Mutating a minibinder against a Salmonella enterica lipoprotein

The target was a lipoprotein from Salmonella enterica: MKLKLGAIFLLSFLLTGCKKDPQDKFVEQCVDSGNASISACKCMFGRLKLRLPEDQIIEYSKVKVPLSLTFNEMNDFKKHYPIALFNANYYCRTNYN

The starting binder: NSSASENDARILQLVIKIIQRFGFENERERRLFFRGHQYYEQYVDGKISAEEAIRLFEEVLRQ

The predicted pose of the binder on its target:
């Protein structure tokens, strides 16, 4: 009885552990690039969230450009996202690398 | 789609590559990172064309 209940809790933990939140996804990709520590990558995620929606942060960390943006959305993205990336890298990789 | 759309995609890819390749471990890489940033600012401010920006980003990546 107790071993079966413990196994059920362990299975629930494993299933929950397979679920990645947006921060963990970003940090994994960011560290994979090889130019930033885990701490710097966590810092960058937090700073990017001040400027950008989470889905854009995750998508753009993969060196991809979204294909579904309207002209106005693309113009806004061009003005904000690359600058936000440069600034986040300046701050976080200077202070946490 | 127009060549402007293709240039936008190319520029964003080049910018992301510069950010990922050059870090802050030494002065050379730090300088190349800041140069990429300056060129992108010039591009979005309309001071250089998309074609000139692409050439400059490619030169940074060749270092």
């Amino acid at each position: 009885m107790k071993l079966k209940l413990g196994a059920i809790f362990l299975l629930s933990f494993l299933l929950t552990g397979c679920k990645k939140d947006p921060q963990d996804k970003f940090v994994e990709q960011c560290v994979d690039s090889g130019n930033a520590s885990i701490s710097a990558c966590k810092c960058m995620f937090g700073r990017l969230k001040l400027r950008l929606p989470e889905d854009q942060i995750i998508e753009y960390s993969k060196v991809k450009v979204p294909l579904s943006l309207t002209f106005n959305e693309m113009n806004d993205f061009k003005k904000h996202y690359p600058i936000a990336l440069f600034n986040a890298n300046y701050y976080c990789r200077t202070n946490y690398n | 789609n127009s060549s402007a759309s293709e240039n936008d995609a190319r520029i964003l890819q080049l910018v992301i590559k510069i950010i990922q390749r050059f870090g802050f471990e030494n002065e050379r890489e730090r300088r190349l990172f800041f140069r990429g940033h300056q060129y992108y600012e010039q591009y979005v401010d309309g001071k250089i064309s998309a074609e000139e920006a692409i050439r400059l980003f490619e030169e940074v990546l060749r270092q």

Every structure and outcome here reflects how a computer model saw the interface, and none was measured at the bench.

1. The first mutant changed the binder's phenylalanine 22 to valine, phenylalanine 33 to valine, tyrosine 40 to arginine and glutamate 41 to alanine. Predicted affinity fell sharply, and no reliable pose emerged. Phe33 had rested on the target's Phe86 and Asn89, while Tyr40 lay against its Pro82 and Ile83 and hydrogen-bonded to its Lys78 backbone. Losing both rings was a plausible cause, though no mutation was isolated.

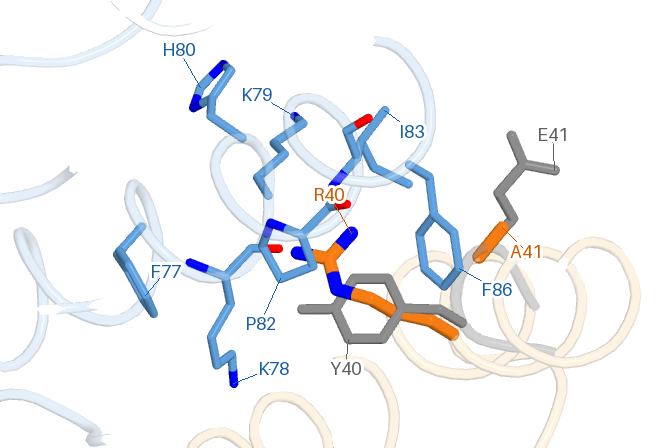
Tyrosine 40 to arginine and glutamate 41 to alanine, overlaid on the parent's pose near target Lys78, Pro82 and Ile83, with old side chains gray, new ones orange and target residues blue. Throughout, dashed lines are the polar contacts of just the one model drawn; only those that persist from model to model count as bonds in the text.

2. Glutamine 20 to leucine, arginine 21 to glutamine, phenylalanine 24 to leucine and histidine 37 to isoleucine were together predicted to be very harmful. In the parent, still the starting design, Phe24 covered target Asn89, Tyr90 and Arg93, His37 met target Phe86, and Gln20 made a backbone hydrogen bond with target Asn35. The mutant could not be placed with confidence, leaving the cause unresolved.

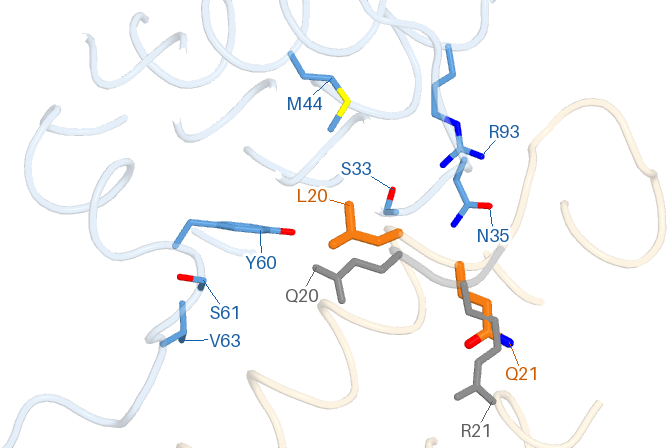
Glutamine 20 to leucine and arginine 21 to glutamine, near target Ser33 and Asn35.

3. With glutamine 13 to isoleucine, isoleucine 16 to phenylalanine, phenylalanine 24 to glutamate and glutamate 41 to phenylalanine, predicted affinity dropped steeply. There was no dependable pose to inspect. A carboxylate may have been a poor substitute for the ring against target Tyr90, or a phenylalanine too bulky where Ile16 had met target Val63.

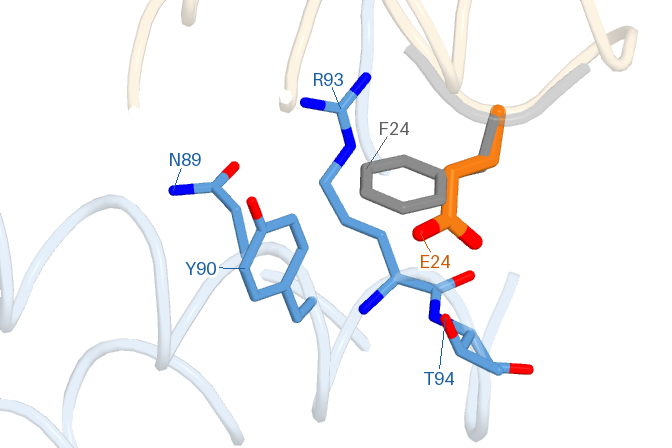
Phenylalanine 24 to glutamate, overlaid on the parent's pose beside target Asn89, Tyr90 and Arg93.

4. A single mutation, leucine 12 to tyrosine, was predicted to be very helpful. The leucine had touched target Val65, Phe77 and Pro82; the tyrosine kept the last two and reached Pro66 and Tyr81 instead of Val65. Aromatic rings stack well against prolines and other aromatics, so it probably filled this site better. Binder Ala9 also settled against target Pro66 and Leu67, and binder Tyr40 against target Phe86, although Ile16 lost its contact. This mutant became the parent.

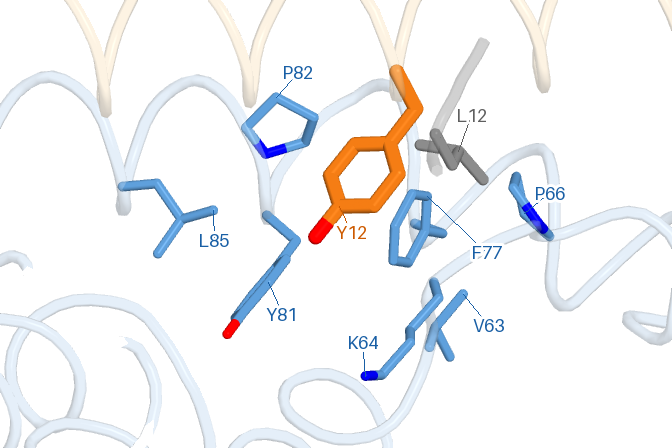
Leucine 12 to tyrosine, among target Pro66, Phe77, Tyr81 and Pro82.

5. Predicted affinity rose with serine 5 to arginine, aspartate 8 to phenylalanine, isoleucine 16 to leucine and isoleucine 19 to leucine, all in the first helix. Where serine had only grazed the target, Arg5 hydrogen-bonded to the backbone of its Leu67 and Leu69 and lay along its Met74. Phe8 gave up a salt bridge to target Lys78 but still leaned on that residue and Met74, adding Pro66 and Phe77. Leu16 remained marginal, and Leu19 kept the isoleucine's contacts with target Leu85, Phe86, Asn89 and Arg93. Binder Gln13 and Tyr43 gained hydrogen bonds to the target's Lys64 backbone and Lys78, respectively. Positions 5 and 8 seemed the likeliest contributors, and all four mutations were carried forward.

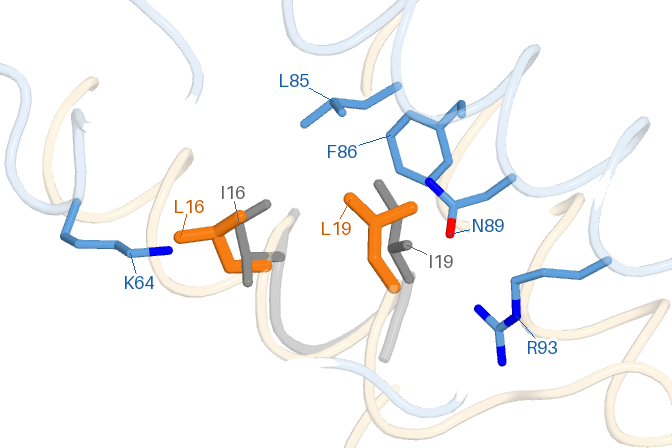
Isoleucine 19 to leucine and isoleucine 16 to leucine, with target Lys64, Leu85, Phe86 and Asn89.

6. Phenylalanine 8 to histidine, glutamine 13 to leucine and phenylalanine 33 to glutamine brought a large fall in predicted affinity. No convincing pose was found. Two well-packed phenyl rings had become polar groups, which presumably suited target Phe77 and Phe86 less well, and position 13 had lost the amide suited to bonding with the target's Lys64 backbone.

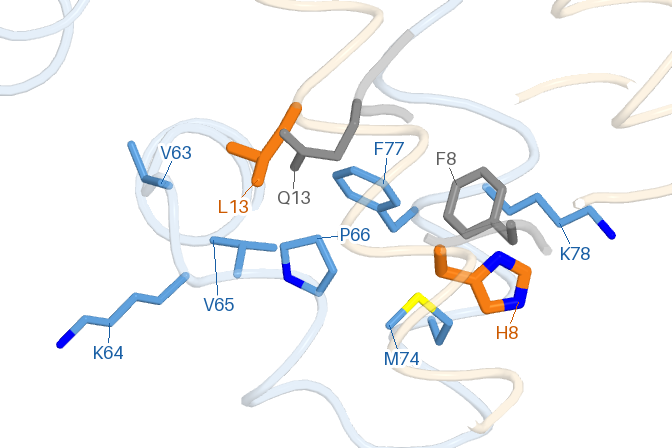
Phenylalanine 8 to histidine and glutamine 13 to leucine, near target Lys64, Pro66, Met74 and Phe77.

7. The combination of leucine 16 to valine, leucine 19 to asparagine, phenylalanine 24 to tryptophan and tyrosine 40 to phenylalanine was predicted to do severe harm. With the pose uncertain, I could only suspect the polar asparagine facing target Leu85 and Phe86, or the missing hydroxyl beside the target's Lys78 backbone.

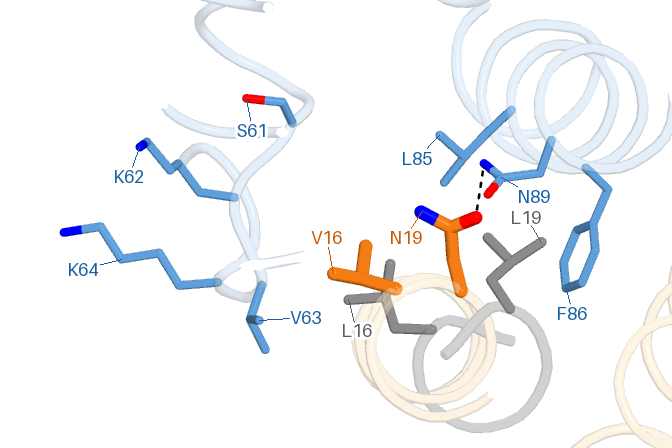
Leucine 19 to asparagine and leucine 16 to valine, near target Lys64, Leu85 and Phe86.

8. Serine 2 to proline, arginine 5 to serine and histidine 37 to methionine lowered predicted affinity greatly. Position 2 had no lasting contact either way, and Met37 still met target Phe86. Ser5, however, lost the arginine's hold on target Leu67, Leu69 and Met74, and binder Gln13 lost its hydrogen bond. That pointed to the arginine, whose long side chain can donate hydrogen bonds to distant backbone carbonyls, without proving the case.

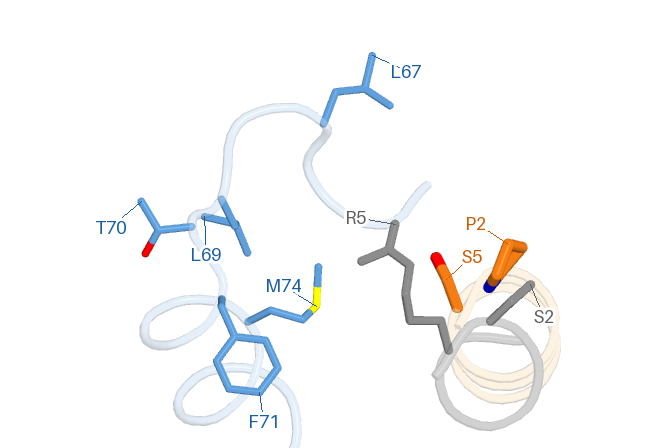
Arginine 5 to serine and serine 2 to proline, near target Leu67, Leu69 and Met74.

9. For leucine 19 to tyrosine, tyrosine 40 to phenylalanine and tyrosine 43 to phenylalanine, the prediction was a heavy loss of affinity. The mutant had no trustworthy pose. Both hydroxyls directed at target Lys78 were gone, and a large ring may have crowded the space beside target Leu85 and Phe86.

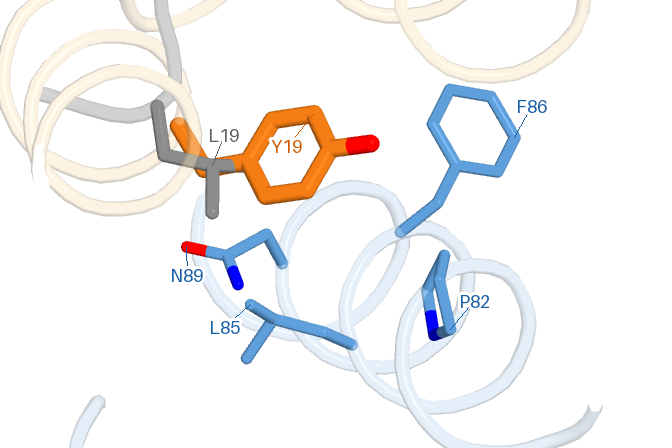
Leucine 19 to tyrosine, beside target Leu85, Phe86 and Asn89.

10. Leucine 19 to isoleucine, phenylalanine 24 to leucine, phenylalanine 33 to tyrosine and histidine 37 to methionine were predicted to be harmless, leaving affinity about level. Ile19 matched the leucine's contacts, and Leu24 traded target Asn89 for Thr94. Tyr33 kept a ring on target Phe86 and Tyr90 while hydrogen-bonding to Asn89 and the Phe86 backbone, and Met37 spread onto target Ile83 and Asn87. Perhaps offsetting these gains, binder Tyr40 left target Phe86 and binder Tyr43 lost its hydrogen bond. The parent was retained.

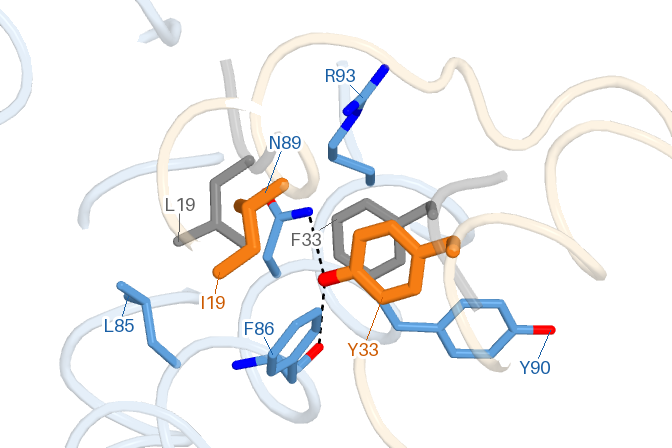
Leucine 19 to isoleucine and phenylalanine 33 to tyrosine, against target Leu85, Phe86, Asn89 and Tyr90.

11. Predicted affinity plunged with arginine 5 to isoleucine, phenylalanine 8 to proline and phenylalanine 22 to aspartate. The binder's position became uncertain. Phe22 had been peripheral, so the likelier trouble lay in the first helix: isoleucine could not replace the arginine's hydrogen bonds, and proline both removed the ring beside target Met74 and Phe77 and risked a kink.

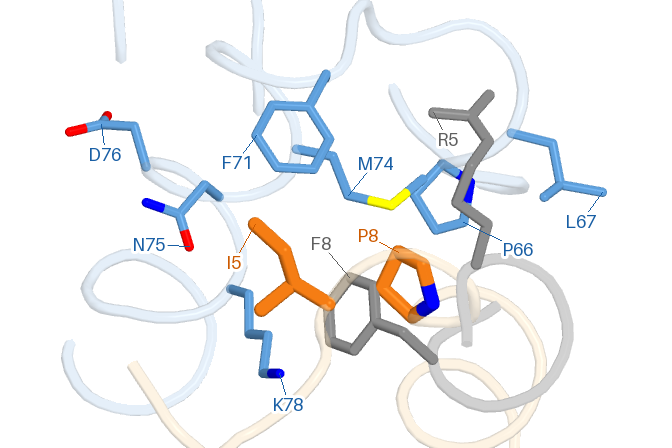
Phenylalanine 8 to proline and arginine 5 to isoleucine, overlaid on the parent's pose near target Pro66, Leu67 and Met74.

12. On its own, phenylalanine 33 to alanine was predicted to be very harmful. The ring, on the second helix, had spanned target Phe86, Asn89 and Tyr90, whereas the methyl group made no lasting contact. The binder shifted, so that even its distant Ala9 and Tyr12 came off target Pro66. Phe33 apparently helped seat the whole binder.

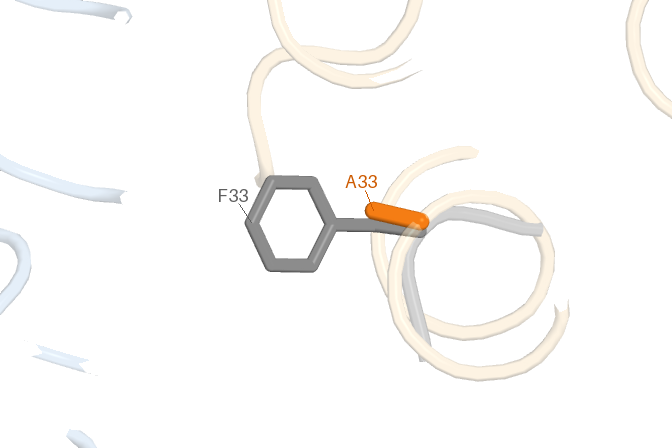
Phenylalanine 33 to alanine, with the parent overlaid on the new pose and no target residue close enough to draw.

13. Tyrosine 12 to tryptophan, leucine 19 to glutamate, histidine 37 to methionine and tyrosine 43 to glutamine reduced predicted affinity. Trp12 looked well accommodated, adding target Tyr81, Leu85 and a hydrogen bond to the Val63 backbone in place of Lys64, and Met37 stayed on target Phe86. But Glu19 lost that phenylalanine while bonding to target Asn89, Gln43 scarcely reached target Lys78, and binder Gln13 lost its hydrogen bond. A charge beside hydrophobic Leu85 on the target may have cost more than the new bonds returned.

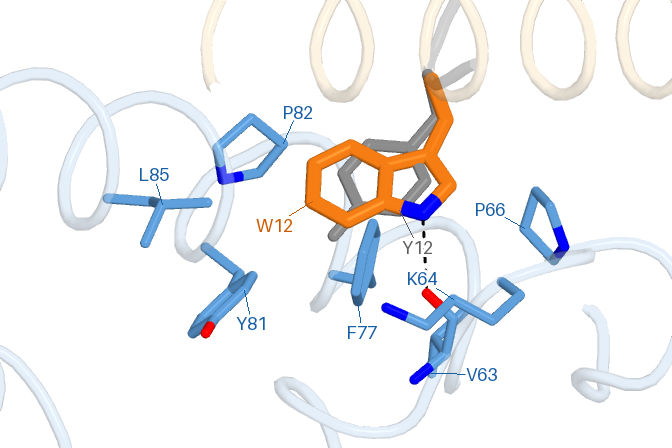
Tyrosine 12 to tryptophan, among target Val63, Pro66, Phe77, Tyr81 and Leu85.

14. Asparagine 1 to phenylalanine, phenylalanine 8 to leucine, tyrosine 12 to valine and histidine 37 to isoleucine cut predicted affinity drastically. Position 1 stayed clear of the target, and Ile37 kept the contact with its Phe86. Leu8 no longer reached target Pro66, however, and Val12 retained only target Phe77. The smaller side chains probably left this site underfilled, despite new contacts from binder Arg5 and Val44.

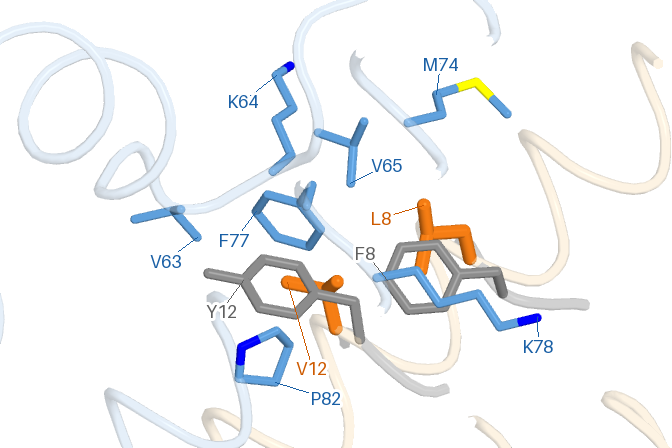
Phenylalanine 8 to leucine and tyrosine 12 to valine, near target Met74, Phe77, Lys78 and Pro82.

15. Phenylalanine 33 to methionine was predicted to be harmful, though less so than alanine. Methionine held on to target Phe86 but lost Asn89 and Tyr90. A flexible hydrophobic chain seemed only a partial substitute for a broad, flat ring.

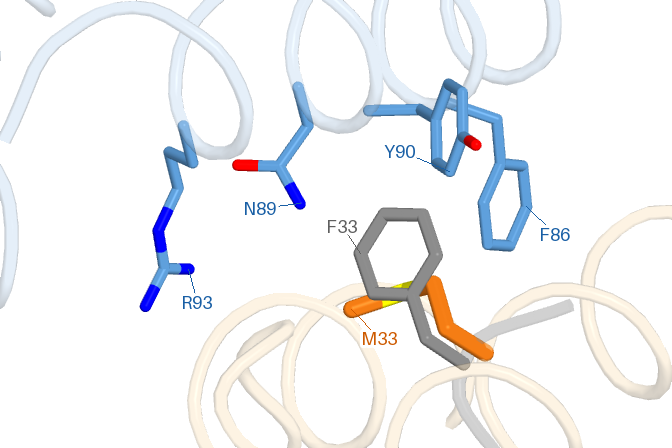
Phenylalanine 33 to methionine, facing target Phe86, Asn89 and Tyr90.

16. After arginine 5 to leucine, phenylalanine 24 to lysine and histidine 37 to phenylalanine, predicted affinity was far lower. No pose was credible. Leucine could not reproduce the side-chain hydrogen bonds of Arg5, and the lysine would have brought a positive charge near target Arg93; either might have mattered.

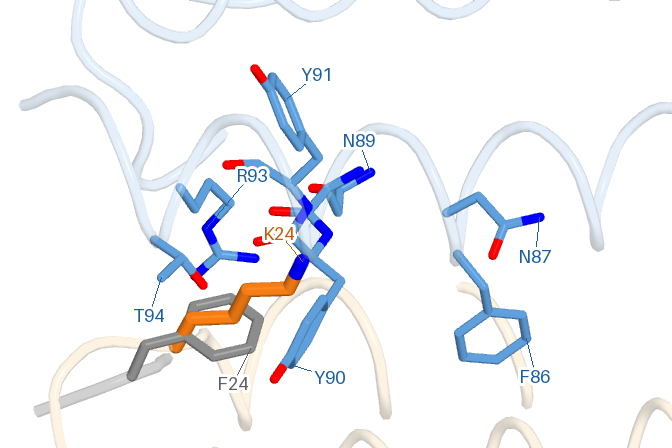
Phenylalanine 24 to lysine, overlaid on the parent's pose near target Tyr90, Arg93 and Thr94.

17. Glutamate 6 to glutamine, phenylalanine 24 to proline and phenylalanine 34 to leucine were predicted to be helpful. Gln6 lay against target Leu67, which the glutamate had only brushed, and Leu34 met target Tyr90, where the parent's phenylalanine had no stable contact. Pro24 kept target Tyr90 and Arg93 and exchanged Asn89 for Thr94. Next to it, binder Glu25 formed a salt bridge with target Arg93 and a hydrogen bond with Asn97, although binder Gln13 lost its bond. The proline may have set the loop to present Glu25, but was not tested alone. This mutant became the parent.

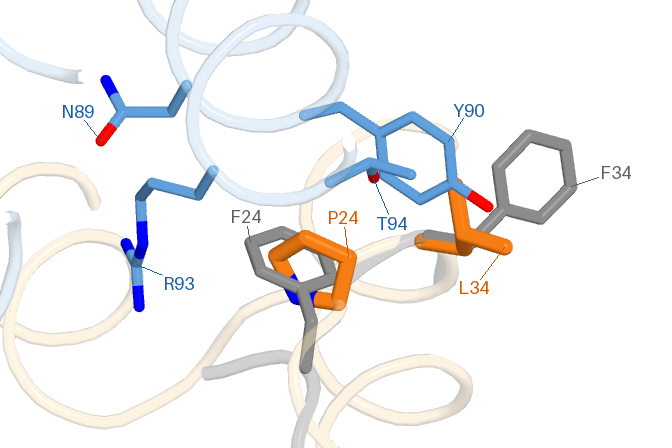
Phenylalanine 24 to proline and phenylalanine 34 to leucine, beside target Tyr90, Arg93 and Thr94.

18. Valine 15 to aspartate, glutamate 25 to aspartate, leucine 34 to valine and histidine 37 to isoleucine were predicted to be highly damaging. The mutant gave no reliable pose. Aspartate put a charge where Val15 had touched target Phe86, and the shorter side chains at 25 and 34 may have fallen short of target Arg93 and Tyr90.

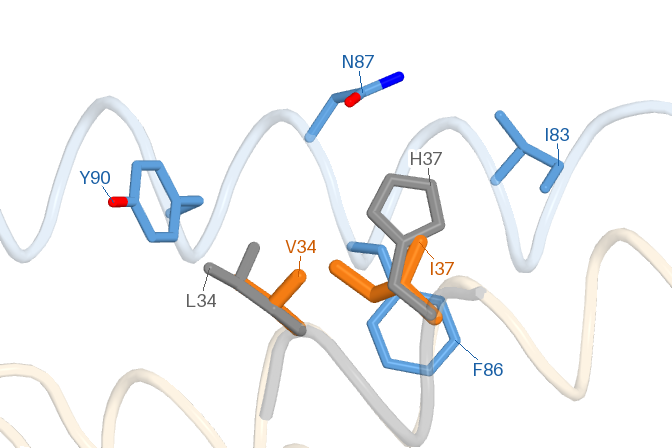
Histidine 37 to isoleucine and leucine 34 to valine, overlaid on the parent's pose near target Phe86 and Tyr90.

The best design was mutant 17, which also carried the mutations of mutants 4 and 5. Its interface was modelled with confidence, and its predicted affinity was far above that of the start.

Its sequence: NSSARQNFARIYQLVLKILQRFGPENERERRLFLRGHQYYEQYVDGKISAEEAIRLFEEVLRQ

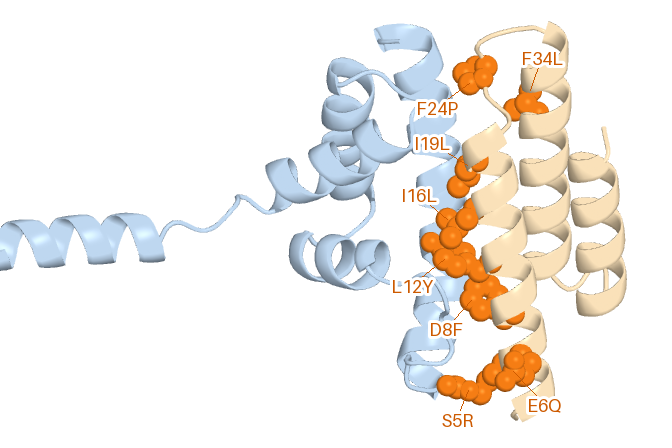
The final complex, with the target pale blue, the binder pale orange and side chains that differ from the start as orange spheres.

The predictions favored a binder that covered two hydrophobic patches on the target. One, around Pro66, Phe77 and Pro82, suited aromatic rings at binder positions 8 and 12. The other, along Leu85, Phe86 and Tyr90, suited a ring at 33, leucine or isoleucine at 19, and nonpolar residues at 15, 24 and 34. Polar contacts lined the edges: binder Arg5 to the target's Leu67 and Leu69 backbone, binder Tyr40 and Tyr43 to target Lys78, and binder Glu25 to target Arg93.

The firmest evidence, from single mutations, favored tyrosine over leucine at 12 and keeping the ring at 33. More tentatively, since the mutations came in groups, the predictions argued against replacing Arg5, shrinking position 8, removing the hydroxyls at 40 and 43, placing charges at 15, 19 or 24, and putting asparagine or a bulky ring at 19.